# Side-chain replacements in a minibinder against a ParB/Sulfiredoxin domain-containing protein

Target, a ParB/Sulfiredoxin domain-containing protein from Gammaproteobacteria: MSPQDLKPNEEVIPERVEWLQQKVLHEQIWRVPITVDRLSGSIMDGHHRHLVACRLGLAKVPCILLDYDEVEFISTHPSRALTPKCVIEHAQAGQRLPAKSTRHQFVRPLPNCNISLKLLIDNSYQLDYHALRI

Starting minibinder, 85 residues: SPYEPVIATLRLEGRRYRVIVIPLAVVTVEDDGREVEVVRYRVIAGGLVFNVDVPVQARDRRSWAELNFGQVATRLLEQLERRAQ

Co-folded model of the target and the binder:
């Protein structure tokens, strides 16, 4: 997906963004996909990685599209009991919750994707799904 | 048969690669101390053969396929770079 198609809903921690950016640039590999609500494009996990992708000007960022019924959602907001609907509404409105307001747990750990950063900088690869069954 | 190969086309740096994806089995794998049930696929592309695992309960299999083909493209790119040396 293009980084522009993703909709953040949480503020980031600037020090963590800088750390991740330097790590990605040093390794030249994107290790962990961003998890995204399939219908809304709202980010579930990966707000810091998303900002890194935007700062680096990547044409694509590795994503896994999920539905909220596949995820354990936990509100960690200090004063509100957030729901996935609230989170999606913030993302759609261009509004951000305080950092660390939500936590998403996946029953199964997501695999590392380990995609070359070179392939994400431009559209140098493309998959035709016409015959693909997955 | 639900286990027949599926064919896709991967374009990488102006070349086209036929990609064959074969569902092998449902297996249980250990990841970070947890057991995860996955569909294991064999991917054949550009002379490379490797396996990829997709969680059984993943509902949007297209995004998982895109990750898997990103890995294919990465390995093909590495192969092309080695041939240029």
């Amino acid at each position: 997906m293009s980084p522009q198609d993703l909709k953040p809903n949480e503020e980031v921690i600037p020090e963590r963004v800088e750390w991740l950016q330097q790590k990605v640039l040093h390794e030249q590999i994107w290790r962990v996909p961003i998890t995204v609500d399939r219908l809304s494009g709202s980010i579930m996990d990966g707000h810091h990685r998303h900002l890194v992708a935007c700062r680096l000007g990547l044409a694509k960022v590795p994503c896994i599209l999920l539905d909220y019924d596949e995820v354990e959602f936990i509100s960690t907001h200090p004063s509100r009991a957030l729901t996935p609907k609230c989170v999606i509404e913030h993302a759609q409105a261009g509004q951000r919750l305080p950092a660390k307001s939500t936590r998403h747990q996946f029953v199964r750990p997501l695999p590392n994707c380990n995609i070359s950063l070179k392939l994400l900088i431009d559209n140098s690869y493309q998959l035709d799904y016409h015959a693909l069954r997955i | 048969s639900p286990y027949e190969p599926v064919i896709a086309t991967l374009r990488l740096e102006g070349r086209r690669y036929r990609v064959i994806v074969i569902p092998l089995a449902v297996v249980t794998v250990e990841d970070d101390g947890r057991e995860v049930e996955v569909v294991r696929y064999r991917v054949i592309a550009g002379g490379l053969v490797f396996n990829v695992d997709v969680p059984v309960q993943a509902r949007d299999r297209r995004s998982w396929a895109e990750l898997n083909f990103g890995q294919v493209a990465t390995r093909l790119l590495e192969q092309l770079e080695r041939r240029a040396q």

The binder's first strand paired with the target's backbone along Ser124 to Asp128. Its helix ran across the target's Pro33, Pro62, Ile64 and Cys113 toward Ser116, Lys118 and Leu119. All structures and binding effects were computed, not measured. Each round modified the current lead, initially the starting design, and was compared with it.

## Round 1: R61V

R61V was predicted to weaken binding, and the starting design remained the lead. In a binder loop, Arg61 had packed on the target's Ile134. Valine is shorter and uncharged, but the variant had no reliable pose to show which difference mattered.

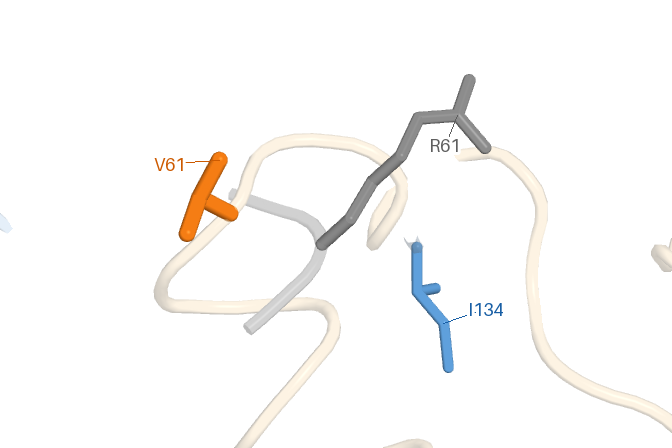
R61V overlaid on the earlier pose near target Ile134, with the old side chain gray, the new one orange and target residues blue. Here and below, any dashes link polar atoms that lie close in one sampled model; the text follows the consensus of the predictions, so the two can differ.

## Round 2: E13R

E13R gave a better predicted binder and became the current lead. This loop position kept its backbone hydrogen bond to target Ser124 but lost its salt bridge to target Lys118. The charge reversal does not itself explain the gain. Changes elsewhere may have contributed, including a new hydrogen bond from binder Asp31 to target Asn114.

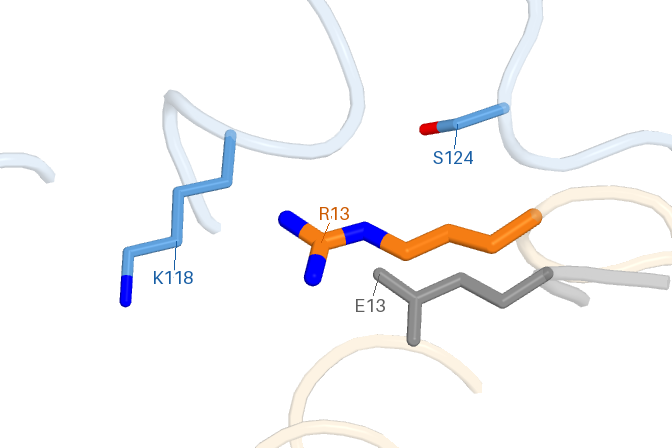
E13R with target Lys118 and Ser124.

## Round 3: T74V

T74V was expected to hurt greatly and was discarded. On the binder's helix, Thr74 had packed on target Ser116 and hydrogen-bonded to its backbone. Valine has a similar shape but no hydroxyl, and the variant could not be placed confidently, suggesting that this bond mattered.

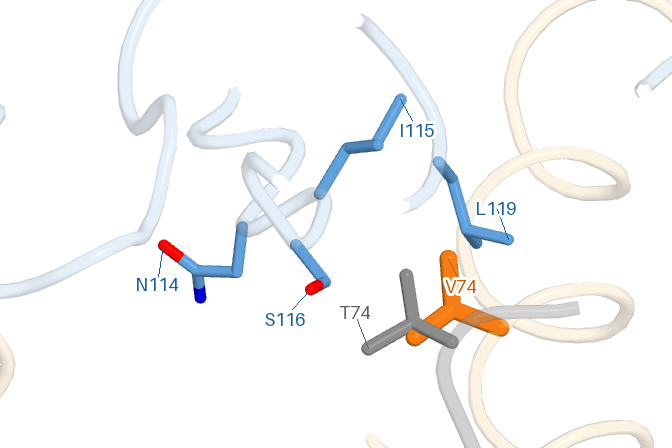
T74V with target Asn114, Ile115, Ser116 and Leu119.

## Round 4: D32M

D32M left predicted binding about the same and was not retained. In a binder loop, Asp32 had packed on target Arg31, whereas methionine lay against target Pro109 in a shifted pose. Gains and losses elsewhere, including loss of the bond to target Asn114, may have balanced out.

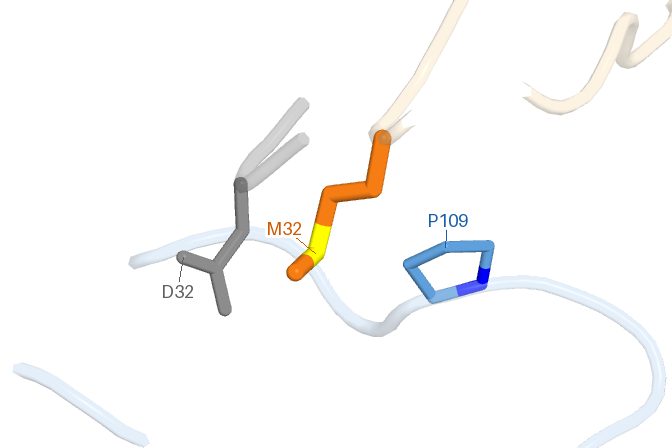
D32M near target Pro109, with the old binder overlaid on the new pose.

## Round 5: T74F

T74F produced a far poorer predicted binder and was dropped. No dependable pose emerged. Phenylalanine cannot reproduce threonine's hydrogen bond to the backbone of target Ser116, and its ring may also have crowded the site.

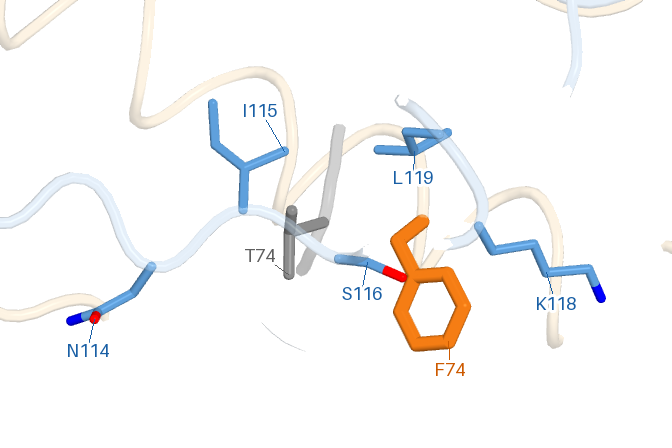
T74F with target Asn114, Ile115, Ser116, Lys118 and Leu119.

## Round 6: V27I and P55A

Together, V27I and P55A were predicted to strengthen binding, and both entered the lead. Position 27, on the binder's second strand, had no persistent target contact in either form. On the fourth strand, Ala55 packed on target Pro111 as proline had. Binder Leu67 gained packing on target Cys113, although binder Arg13 now sat near the like-charged target Lys118. Neither replacement could be credited separately.

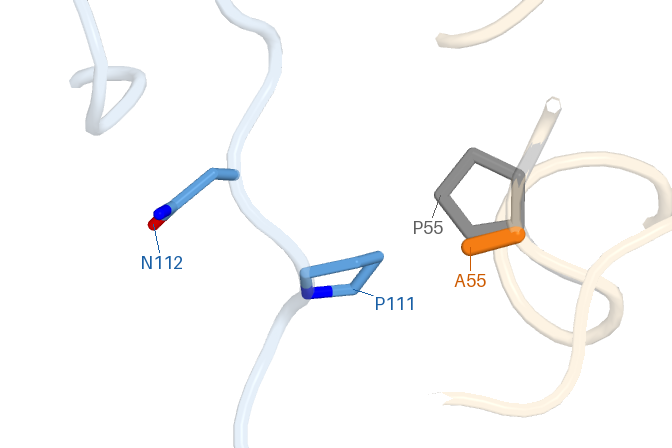
P55A with target Pro111 and Asn112.

## Round 7: L12Q

L12Q was predicted to weaken binding sharply, so the lead stood. On the binder's first strand, Leu12 had only grazed target Leu119, Ser124 and Tyr125. Glutamine packed on that tyrosine, but the pose shifted and hydrogen bonds to target Ser124 and Asn114 disappeared. Nonpolar leucine may have helped hold the strand in position.

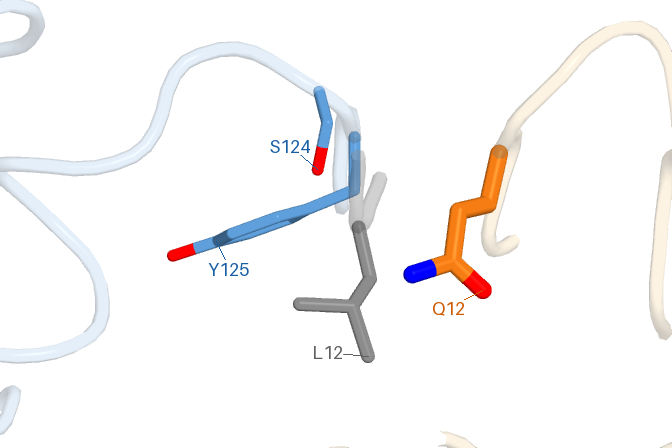
L12Q near target Ser124 and Tyr125, with the old binder overlaid on the new pose.

## Round 8: L10N

A far poorer predicted binder resulted from L10N, which was rejected. Leu10, also on the binder's first strand, had packed on target Tyr125 and Leu127. The variant's placement was uncertain, but small, polar asparagine was probably a poor match for this hydrophobic surface.

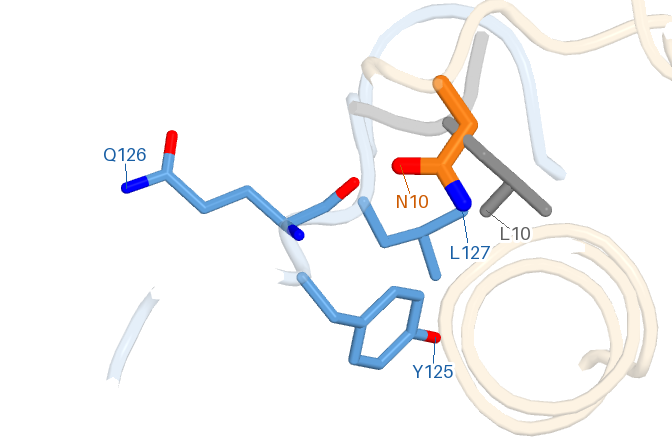
L10N overlaid on the earlier pose near target Tyr125, Gln126 and Leu127.

## Round 9: D31N

D31N was expected to hurt and was not adopted. From the binder's second strand, Asp31 had hydrogen-bonded to target Asn114, while asparagine merely brushed target Leu110 and Asn112. New salt bridges elsewhere evidently did not compensate. The carboxylate may have been a better acceptor here than the neutral amide.

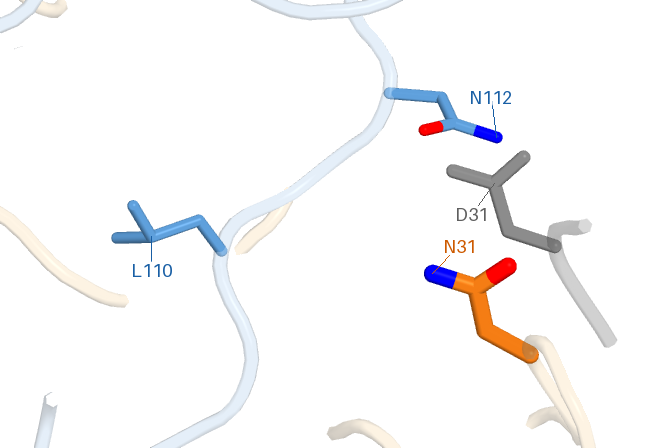
D31N near target Leu110 and Asn112, with the old binder overlaid on the new pose.

## Round 10: T74S

With T74S, binding was predicted to weaken, and threonine stayed. Serine preserved both the packing on target Ser116 and the hydrogen bond to its backbone, so those contacts did not explain the decline. Threonine's methyl group may have improved the fit or oriented the hydroxyl. The milder penalty than for valine or phenylalanine suggested that the hydroxyl mattered most.

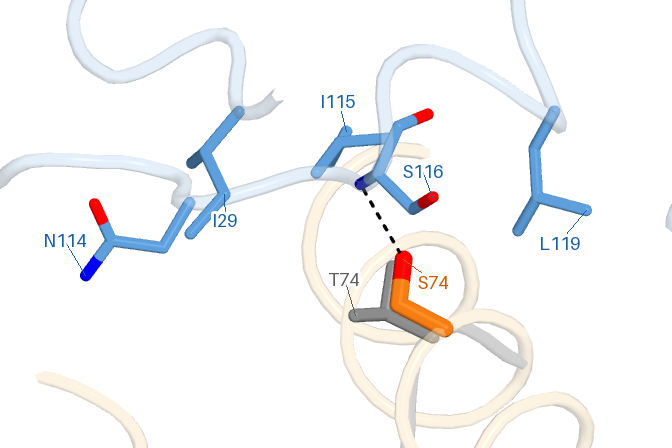
T74S with target Ile29, Asn114, Ile115, Ser116 and Leu119.

## Round 11: A8W

A8W made a much poorer predicted binder and was set aside. On the binder's first strand, Ala8 had lightly touched target Leu127 and Ala131. Tryptophan packed on target Leu127 and Tyr129, but contacts elsewhere with target Asn114, Glu70 and Cys113 were lost. Its bulk may have disturbed the wider fit.

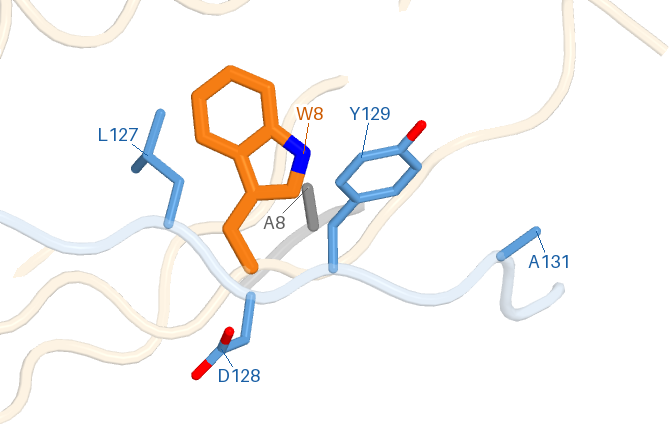
A8W with target Leu127, Asp128, Tyr129 and Ala131.

## Round 12: I7V and E66I

The combination of I7V and E66I was expected to hurt severely, and neither was kept. On the binder's first strand, Val7 packed on target Leu132 and formed a backbone hydrogen bond with target His130, where isoleucine had made little contact. Helix position 66 went from grazing target Tyr125 to grazing target Leu127. Binder Asp31 switched from target Asn114 to Asn112. These changes did not clearly account for the loss.

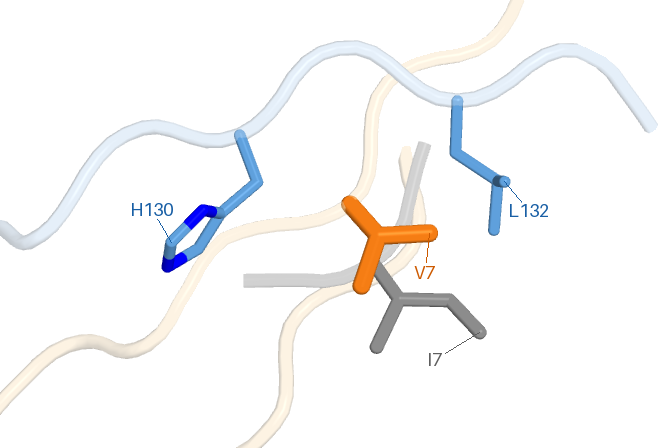
I7V with target His130 and Leu132.

## Round 13: E66D and A73G

Pairing E66D with A73G was predicted to weaken binding, leaving the lead unchanged. On the binder's helix, Asp66 remained marginal to the interface, just reaching target Leu127. Gly73 lost alanine's packing on target Tyr125, and glycine also tends to destabilize helices. Either replacement could have contributed.

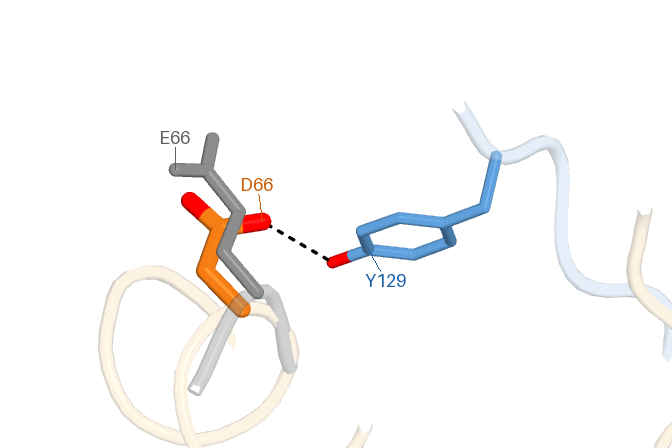
E66D with target Tyr129.

## Round 14: E66L

On its own, E66L yielded a far poorer predicted binder with no trustworthy pose, and it was discarded. Binder Glu66 had only skimmed target Tyr125, so its contacts offered little explanation. Together with the isoleucine and aspartate variants, this suggested a preference for a long, polar side chain, although those rounds included other replacements.

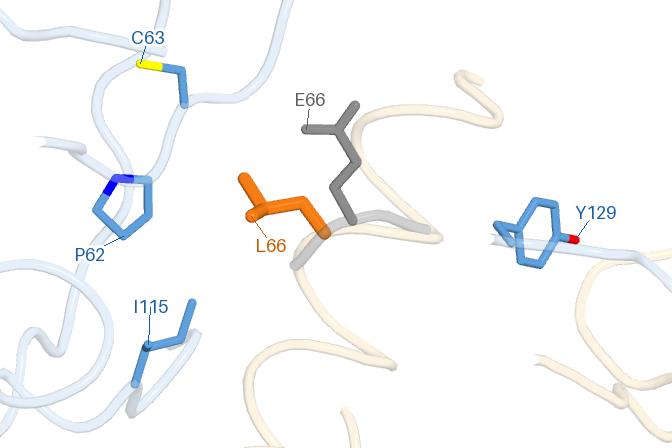
E66L with target Pro62, Cys63, Ile115 and Tyr129.

## Round 15: V36A

V36A was expected to hurt substantially and was dropped. Neither residue made lasting target contact from the binder's third strand, though binder Leu67 lost its packing on target Cys113. The effect was probably indirect, since valine favors strands more than alanine and may have supported the fold.

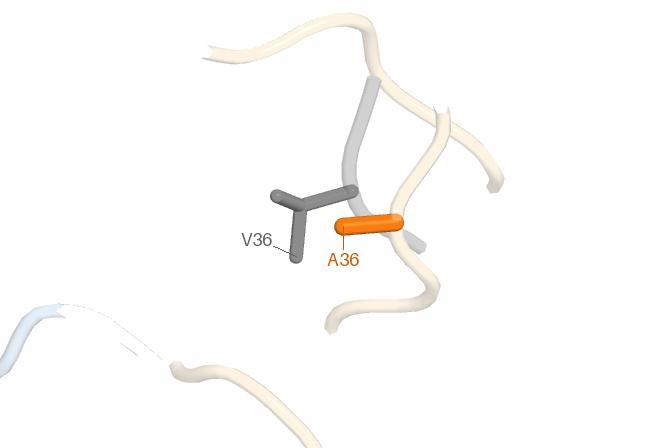
V36A, with no target residue close enough to be drawn.

## Round 16: F69Y

F69Y was predicted to strengthen binding greatly and joined the lead. From the binder's helix, Phe69 had packed on target Leu127. Tyrosine kept that contact, added packing on target Ile134 and hydrogen-bonded to the backbone of target Leu132. Binder Asp60 also gained a salt bridge to target Arg133 and a backbone bond to target Ile134. The added hydroxyl plausibly anchored this end of the target without sacrificing aromatic packing.

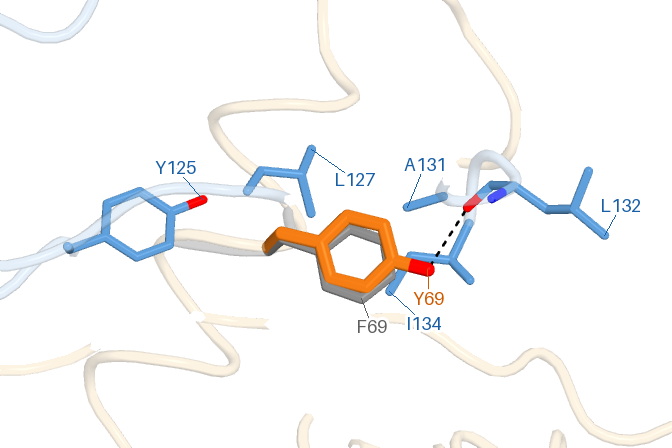
F69Y with target Tyr125, Leu127, Ala131, Leu132 and Ile134.

## Round 17: L10A and V72I

L10A with V72I gave a much poorer predicted binder, and the lead was kept. Binder Ala10 lost leucine's packing on target Tyr125 and Leu127, while helix position 72 lost its faint contact with target Ile134. Binder Val6 also stopped packing on target Leu132 and Ile134. As with L10N, removing the leucine was a plausible cause, though it was not isolated here.

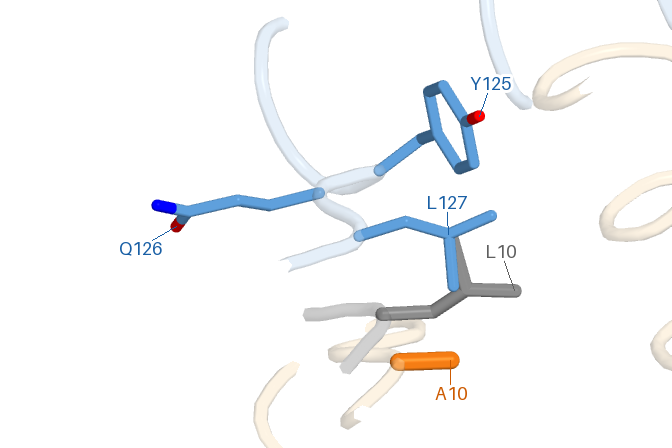
L10A with target Tyr125, Gln126 and Leu127.

## Round 18: D32W

D32W was predicted to weaken binding markedly and was rejected. Binder Asp32 had lain loosely near target Arg31 and Asn112. Tryptophan packed on target Arg108 and Pro109, but the pose shifted and the binder's first strand lost packing on target Tyr125, Asp128 and Ile134. Flexible methionine had been tolerated in an earlier lead, so the large, rigid ring may have been the difficulty.

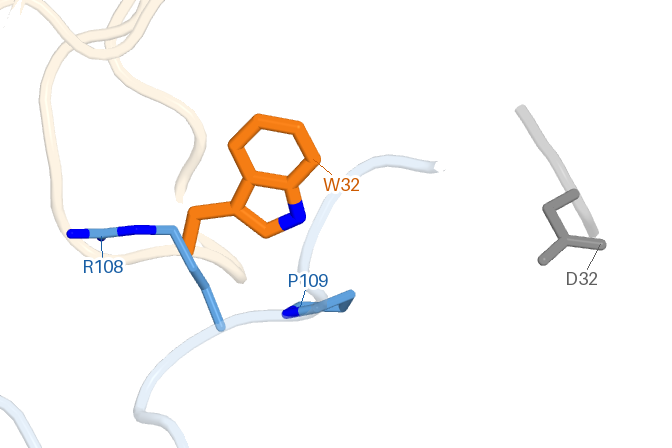
D32W near target Arg108 and Pro109, with the old binder overlaid on the new pose.

## Round 19: D31Y and Q71W

Introducing D31Y and Q71W together was expected to hurt greatly, and neither was carried forward. Binder Asp31 had hydrogen-bonded to target Asn114, and Gln71 on the binder's helix had packed on target Cys113. The variant had no convincing pose. Bulky aromatics may have crowded this stretch, but their effects could not be separated.

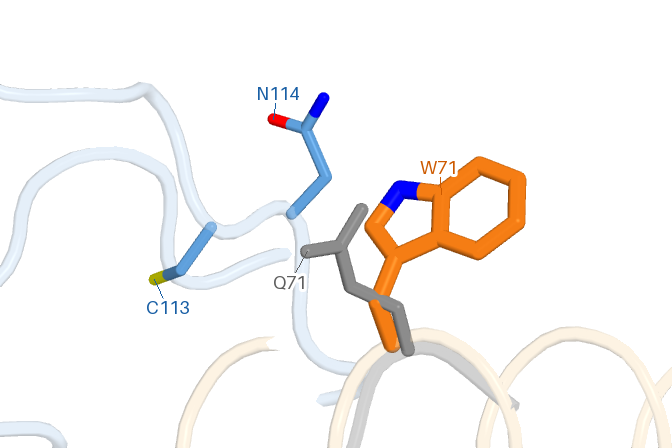
Q71W with target Cys113 and Asn114.

## Final design

The best design arose in round 16 and carried E13R, V27I, P55A and F69Y. It was a far better predicted binder than the start, with a confidently modelled interface.

Final sequence: SPYEPVIATLRLRGRRYRVIVIPLAVITVEDDGREVEVVRYRVIAGGLVFNVDVAVQARDRRSWAELNYGQVATRLLEQLERRAQ

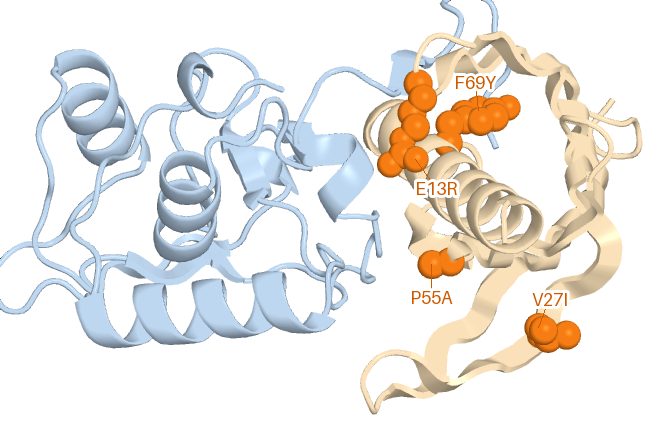
The final complex, with the target pale blue, the binder pale orange and side chains that differ from the start as orange spheres.

## What the predictions favored at this target

The predictions favored a binder strand paired through the backbones of Thr9, Arg11 and Arg13 with target Asp128, Gln126 and Ser124. Binder position 10 suited a sizeable hydrophobic side chain against target Tyr125 and Leu127, with leucine preferred at 12 and a small residue at 8.

On the binder's helix, the clearest preferences were for hydroxyls that reached the target's backbone: Tyr69 to target Leu132, and Thr74 to target Ser116. Binder Trp64 and Leu67 supplied hydrophobic packing around target Ile64, though neither was varied. Acidic binder side chains completed the interface, with Asp31 at target Asn114, Asp60 at target Arg133 and Glu81 at target Lys118. Of these, only Asp31 was tested.

The models disfavored tryptophan at binder positions 8 and 32, any tested substitute for Thr74, and the aromatic pair at 31 and 71. They also argued against shrinking binder Val36 or making Glu66 hydrophobic, even though those residues made little or no contact with the target.